The target is S-adenosylmethionine decarboxylase proenzyme from Gracilibacteria bacterium, and the binder is a small helical protein of 74 residues.

Target sequence: MNGNDYINLKFKNDNISAINKPKGTHILAEFYGIEESFGLTEDYLKEKMSLFVKQANLFELGNIFHSFGENSYTFVICLAESHFTLHSWPEDNYLTLDIFVCDYKKDNKEKAFDLFEKVAKFYNPKHIEKKIIYR

Starting binder sequence, the first parent sequence: SLRAEFRALVNRDLALLKQLEAVARRLLEDPDNEADRREYDRLEAQSDATYARMKEVWREMKARRAAGLSDDDQ

The structures and binding effects described here are all computed predictions, and only experiments could confirm them.

## Aspartate 13 to asparagine

Asp13 lies on the binder's first helix, where it hydrogen-bonds to the target's Tyr44 and rests against its ring. Asparagine is almost the same size but carries no charge. Judge this design: does predicted binding to the target drop?

Yes, it drops, and by a large margin, so the parent sequence stays as it was. The prediction no longer settles on one placement of the binder, which leaves no new contacts to read. Since size barely changes, the lost negative charge may be part of the problem.

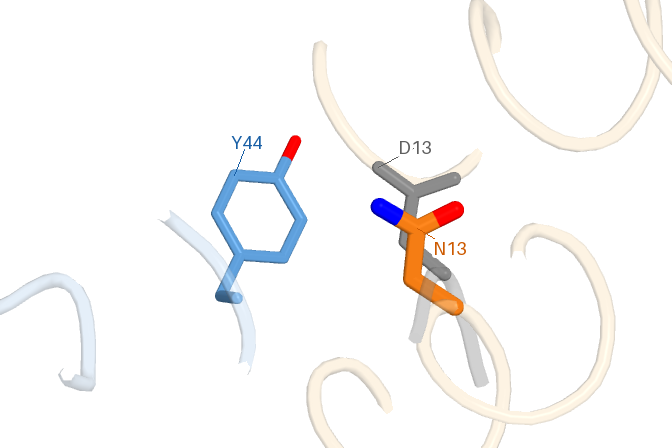
Aspartate 13 to asparagine beside the target's Tyr44, with the old side chain in gray, the new one in orange and the target in blue; the variant is laid onto the earlier design's pose. These views use one predicted model apiece and draw its polar contacts as dashes; only those that persist from model to model count as bonds in the text.

## Tyrosine 40 to phenylalanine

Tyr40 sits on the binder's second helix and hydrogen-bonds to the target's Gln55. Phenylalanine keeps the ring but gives up the hydroxyl, and with it that bond. What is the likely effect?

Likely a plain gain in predicted binding, and the change is carried forward. Phe40 now lies against the target's Leu51 and Gln55, while the binder's Tyr51 gains contact with the target's Tyr44. A plausible reason is that a purely apolar ring suits the greasy surface of Leu51 better than one carrying a polar group.

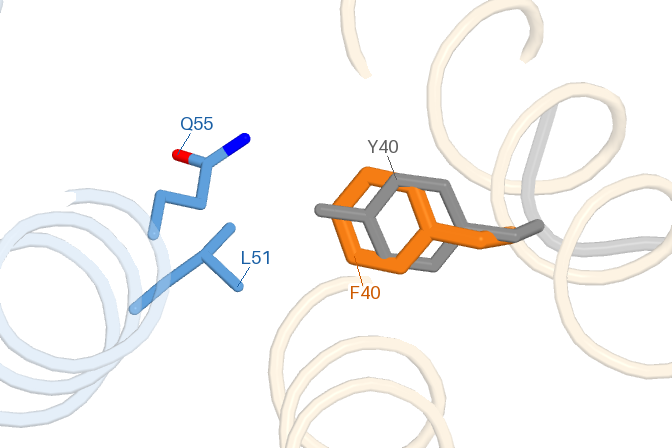
Tyrosine 40 to phenylalanine, shown with the target's Leu51 and Gln55.

## Glutamate 21 to alanine

Glu21, on the first helix, forms a salt bridge with the target's Lys54. Alanine cuts the side chain back to a single methyl group, so the bridge must go. Would this design be a stronger or a weaker candidate for binding the target?

Neither; it is predicted to be about equivalent, and the parent sequence keeps its glutamate. Ala21 only grazes the target's Leu51 and Lys54. At the same time, the binder's Arg25 no longer sits close to Lys54, a residue of like charge. Easing that repulsion may offset the lost salt bridge.

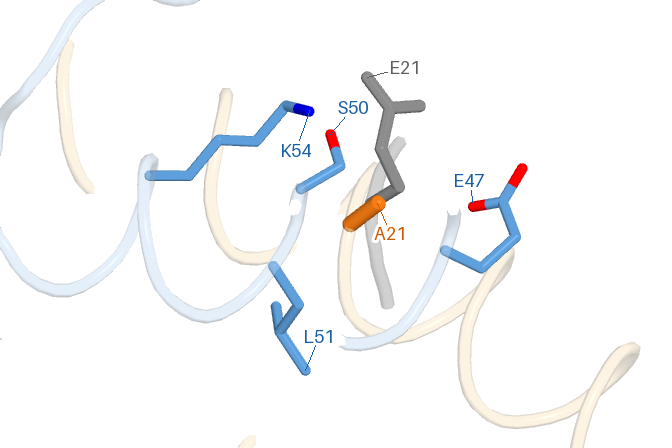
Glutamate 21 to alanine, shown with the target's Glu47, Ser50, Leu51 and Lys54.

## Tryptophan 58 to tyrosine

Trp58, on the second helix, lies against Phe38 in a loop of the target. Tyrosine is also aromatic, but smaller, and it brings a hydroxyl. Is this design a poorer predicted binder than the parent sequence?

No, it is an equivalent one by prediction, and the tryptophan stays. Tyr58 still covers Phe38 and also reaches the target's Glu36, though the binder's Lys55 loses its own contact with Glu36. Perhaps an aromatic ring against Phe38 is what counts here, more than its exact size.

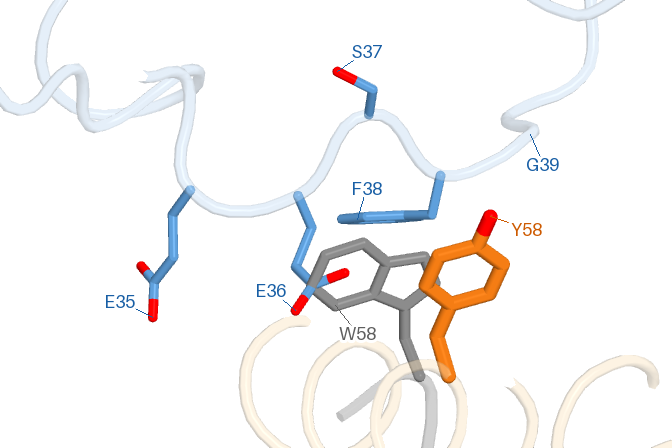
Tryptophan 58 to tyrosine, shown with the target's Glu35, Glu36, Ser37, Phe38 and Gly39.

## Alanine 24 to glutamate

Ala24, on the first helix, makes only slight contact with the target's Leu51 and Lys54. A glutamate here would be longer and negatively charged, with a lysine nearby. True or false: compared with the parent sequence, this change alters predicted binding very little.

False; predicted binding deteriorates badly, and the alanine stays. No reliable placement emerges, so there is no sign of the tempting pairing with Lys54. The likeliest explanation is bulk: a small residue close to the target leaves little room for a long one.

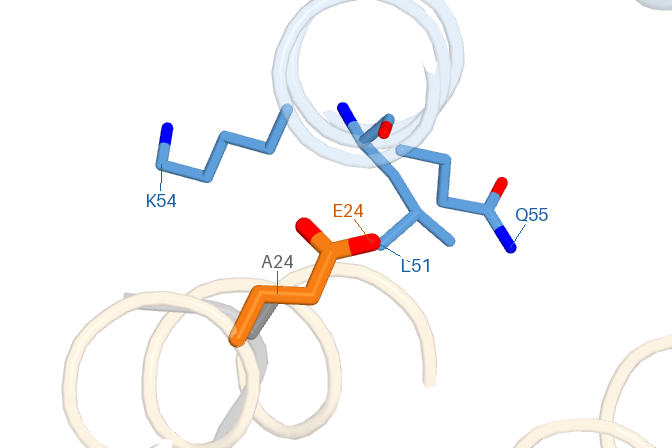
Alanine 24 to glutamate, laid onto the earlier design's pose, with the target's Leu51, Lys54 and Gln55.

## Leucine 20 to phenylalanine

Leu20, on the first helix, nestles against the target's Leu51, one apolar side chain on another. Phenylalanine is apolar too, but larger and flat. Is the interaction with the target likely to be reinforced?

No, it is likely undermined, and severely, according to the prediction. The parent sequence is unchanged. The binder's position becomes uncertain, so nothing can be said about what Phe20 touches. As both residues are apolar, size or shape is the natural suspect.

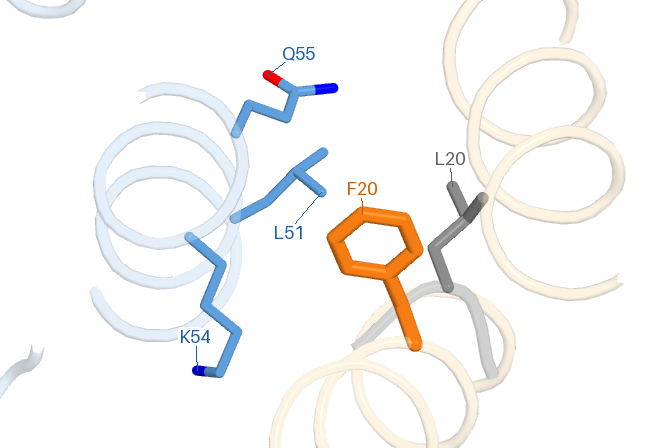
Leucine 20 to phenylalanine, shown with the target's Leu51, Lys54 and Gln55.

## Aspartate 13 to glutamate

Back to Asp13, still hydrogen-bonded to the target's Tyr44 and resting against it. Glutamate keeps the negative charge and adds one carbon to the side chain. Does predicted binding drop?

Yes, it drops far, and the aspartate remains. Again the prediction offers no dependable pose. With the charge preserved, the extra length is the obvious difference, so a negative charge alone does not seem to be enough at this position.

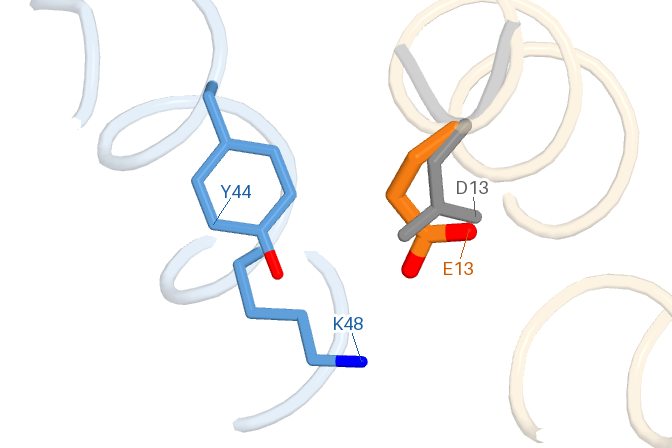
Aspartate 13 to glutamate, shown with the target's Tyr44 and Lys48.

## Leucine 14 to phenylalanine

Leu14, next along the first helix, touches three residues on one helix of the target: Asp43, Tyr44 and Glu47. Phenylalanine would put a bulkier ring among them. What is the likely effect?

Likely a large loss in binding, so the parent sequence keeps Leu14. The predicted complex loses its definition, and no contacts of Phe14 can be trusted. The added bulk may be too much for a spot that already touches three residues.

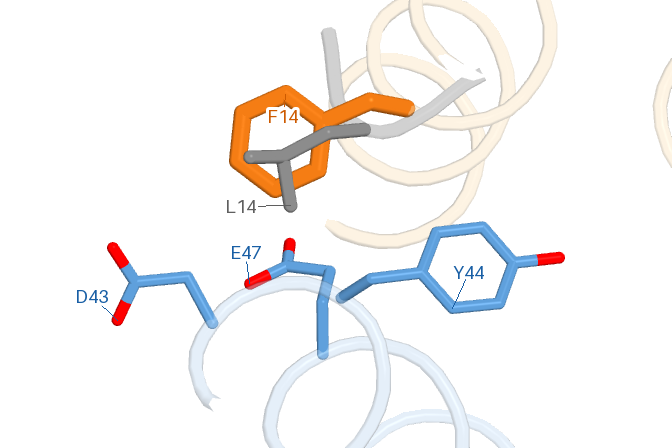
Leucine 14 to phenylalanine, shown with the target's Asp43, Tyr44 and Glu47.

## Methionine 54 to leucine

Met54, on the second helix, rests against the target's Tyr44. Leucine is also apolar, but shorter and branched. Would this design be a stronger or a weaker candidate?

Weaker, it seems: the predicted loss is plain, though the pose can still be read. The methionine stays. Leu54 loses Tyr44 and merely brushes the target's Leu40. The shorter side chain probably cannot cover the tyrosine as methionine does.

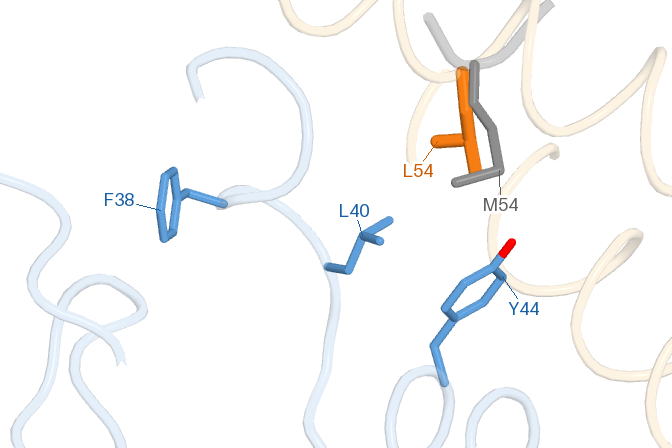
Methionine 54 to leucine, shown with the target's Phe38, Leu40 and Tyr44.

## Aspartate 13 to lysine

Once more the question falls on Asp13 and its hydrogen bond to the target's Tyr44. Lysine is long, and it reverses the charge. Is this design a poorer predicted binder than the parent sequence?

Yes, a much poorer one, and the aspartate stays. No trustworthy arrangement of the two proteins comes out. Lysine differs in both charge and length, so this result cannot say which matters more.

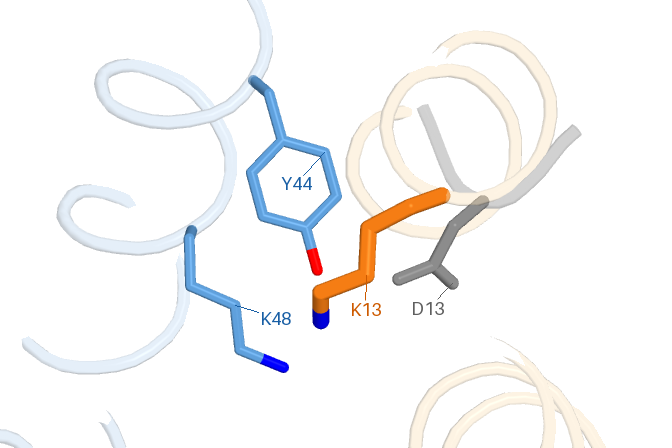
Aspartate 13 to lysine, laid onto the earlier design's pose, with the target's Tyr44 and Lys48.

## Serine 47 to threonine

Ser47, on the second helix, only just reaches the target's Lys48. Threonine keeps the hydroxyl and adds one methyl group. True or false: this change alters predicted binding very little.

False; predicted binding deteriorates greatly, and the serine is retained. The binder's placement is no longer clear. So slight a contact does not explain so large a loss, and the cause remains open.

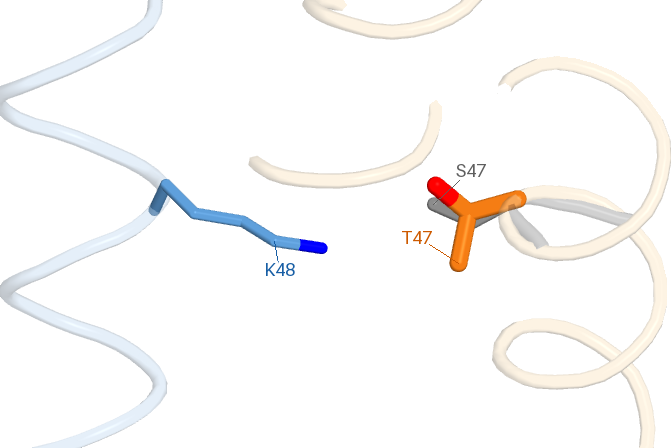
Serine 47 to threonine, laid onto the earlier design's pose, with the target's Lys48.

## Aspartate 13 to leucine

Now Asp13, with its hydrogen bond to the target's Tyr44, gives way to an apolar side chain. Leucine could still touch the ring, but it cannot hydrogen-bond through its side chain. Is the interaction with the target likely to be reinforced?

No, it is likely undermined, again by a large margin in the prediction. Aspartate 13 stays in the parent sequence. There is no settled pose to inspect, but the loss of both charge and polarity is a reasonable suspect.

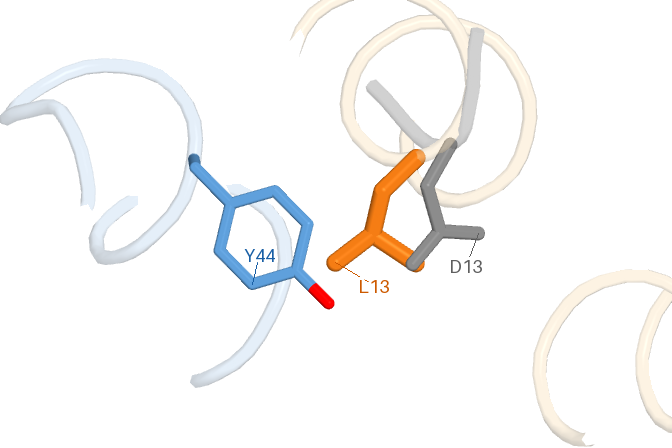
Aspartate 13 to leucine, laid onto the earlier design's pose, with the target's Tyr44.

## Valine 10 to glutamine

Val10, on the first helix, has only light contact with the target's Thr41 and Tyr44. Glutamine is longer and polar, and it faces a loop of the target. Does predicted binding drop?

No, it climbs, and by a large step, so glutamine 10 joins the parent sequence. Its side chain hydrogen-bonds to the target's backbone at Gly39 and Thr41 and lies along Leu40 and Tyr44. Elsewhere, the binder's Phe6 touches Gly39 and its Glu44 hydrogen-bonds to the target's Gln55. The likely reason is that a polar side chain can use backbone groups that valine cannot.

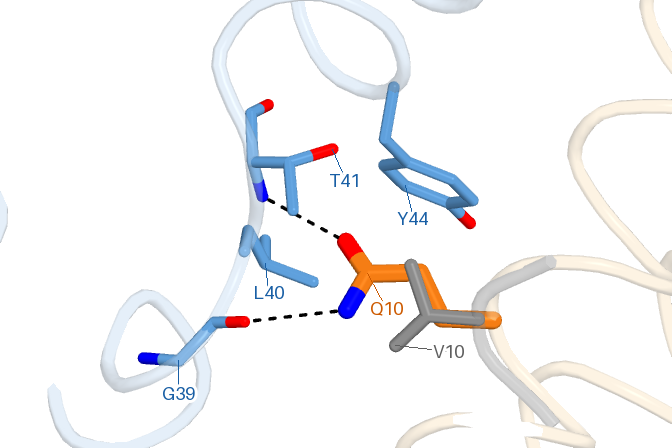
Valine 10 to glutamine, shown with the target's Gly39, Leu40, Thr41 and Tyr44.

## Glutamate 21 to alanine, on the new parent sequence

The parent sequence now has Phe40 and Gln10, and Glu21 still bridges to the target's Lys54. What is the likely effect of removing that side chain in this setting?

Likely no real change, so glutamate 21 stays. Ala21 makes only faint contact with the target's Glu47, Leu51 and Lys54. Elsewhere, the binder's Tyr51 meets Phe38 and its Lys62 forms a salt bridge with Glu36, which may compensate for the bridge that is lost.

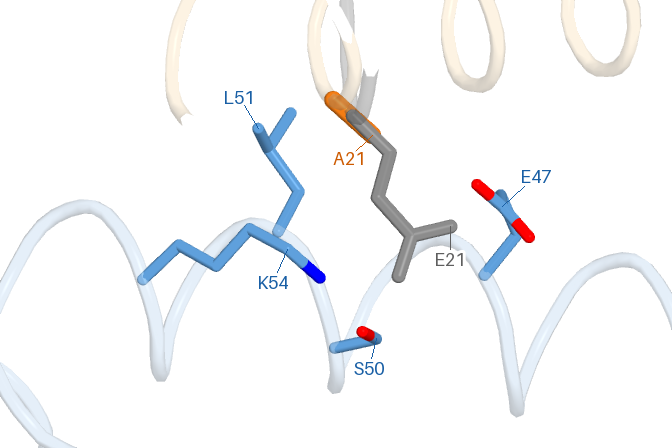
Glutamate 21 to alanine on the later parent sequence, shown with the target's Glu47, Ser50, Leu51 and Lys54.

## Glutamate 21 to asparagine

Here the same Glu21, with its salt bridge to the target's Lys54, is replaced by a shorter, uncharged side chain that is still polar. Would this design be a stronger or a weaker candidate?

Stronger, it seems, by a plain margin in the prediction, and asparagine 21 is carried forward. It hydrogen-bonds to the target's Glu47, Ser50 and Lys54 and to the backbone of Glu47 and Leu51, while lying against Ser50 and Leu51. Nearby, the binder's Arg25 touches Lys54 and its Leu28 touches Asn57. Asparagine can both donate and accept hydrogen bonds, which probably suits this mixed polar surface.

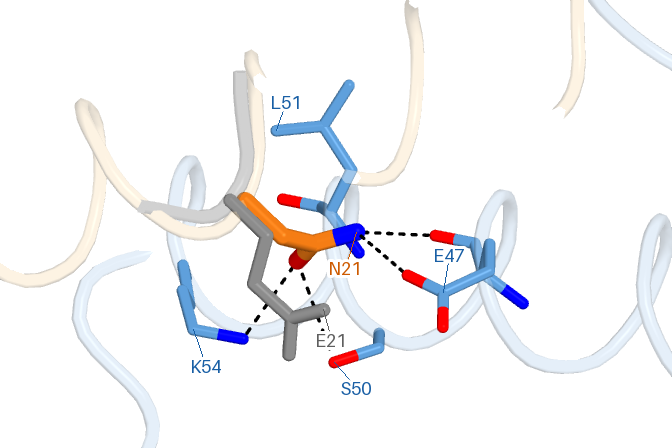
Glutamate 21 to asparagine, shown with the target's Glu47, Ser50, Leu51 and Lys54.

## Arginine 65 to glutamine

Arg65, far along the second helix, barely meets the target's Phe38. Glutamine removes the positive charge and shortens the side chain. Is this design a poorer predicted binder than the parent sequence?

No, an equivalent one, and the arginine remains. Gln65 keeps no lasting contact with the target. Little was touching before, so little seems to be lost.

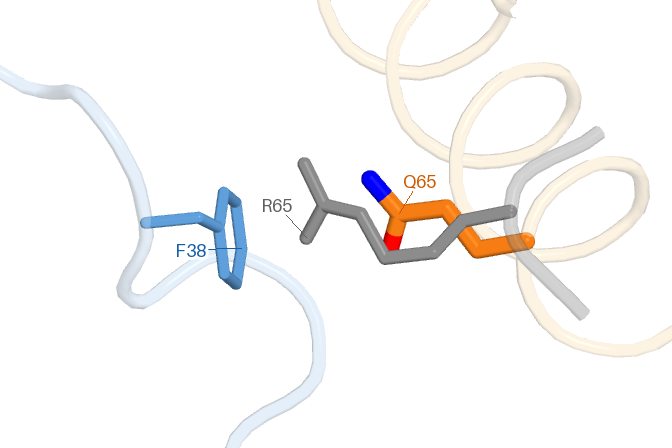
Arginine 65 to glutamine, shown with the target's Phe38.

## Methionine 61 to tryptophan

Met61, on the second helix, lies against the target's Phe38. Tryptophan offers a much larger aromatic surface. True or false: this change alters predicted binding very little.

True, according to the prediction, and the methionine stays. Trp61 holds no steady contact with the target, so its extra surface goes unused there. The contact Met61 makes with Phe38 may simply contribute little.

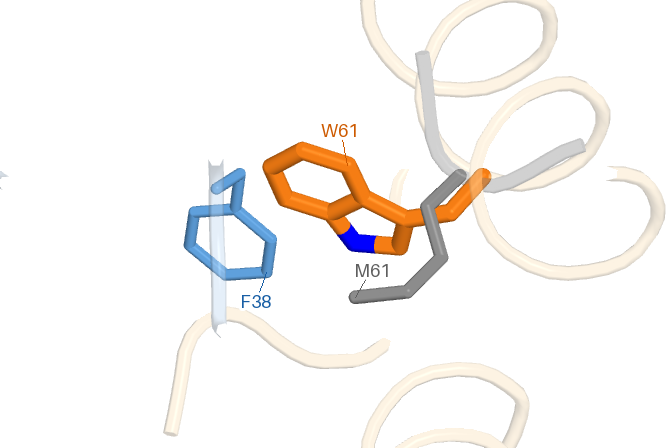
Methionine 61 to tryptophan, shown with the target's Phe38.

## Lysine 18 to threonine

Lys18, on the first helix, lies along the target's Glu47, its opposite in charge. Threonine is short and neutral. Is the interaction with the target likely to be reinforced?

No, it is likely left as it is, and the parent sequence keeps Lys18. Thr18 has only a faint touch on Glu47. No salt bridge was predicted for the lysine, which may be why losing its charge costs so little.

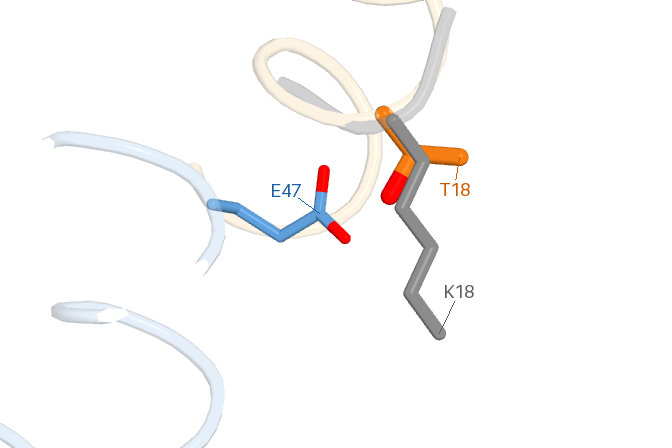
Lysine 18 to threonine, shown with the target's Glu47.

## What this target wants from a binder

The best design overall is the parent sequence carrying phenylalanine 40, glutamine 10 and asparagine 21, and its predicted binding is far better than that of the starting sequence.

Final binder sequence: SLRAEFRALQNRDLALLKQLNAVARRLLEDPDNEADRREFDRLEAQSDATYARMKEVWREMKARRAAGLSDDDQ

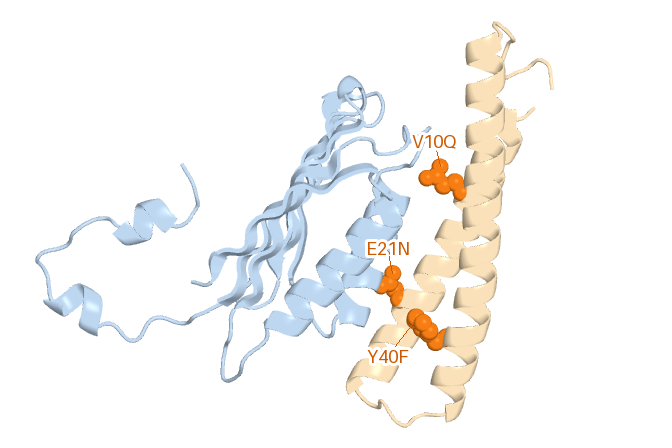
The whole final complex, with the target in pale blue, the binder in pale orange and the side chains that differ from the start as orange spheres.

What do the predictions favor? On the first helix, they favor aspartate at position 13, facing the target's Tyr44. Asparagine, glutamate, lysine and leucine all fail there, so neither charge nor similar size alone seems sufficient. Positions 14 and 20 favor leucine over phenylalanine, and position 24 favors small alanine over glutamate. Bulk looks risky along this face.

Polar side chains pay off where they can hydrogen-bond to the target's backbone. Glutamine 10 does so at the loop with Gly39 and Thr41, and asparagine 21 at the helix with Glu47 and Leu51. At position 21 the salt bridge seems dispensable, since alanine matches glutamate on two parent sequences, yet asparagine surpasses glutamate.

On the second helix, position 40 favors an apolar ring beside Leu51, and position 54 favors methionine over leucine against Tyr44. Position 58 accepts tryptophan or tyrosine near Phe38. Serine 47 is best left alone, though the contacts do not say why. The changes tried at positions 18, 61 and 65 make little predicted difference, so those sites offer freedom more than gain.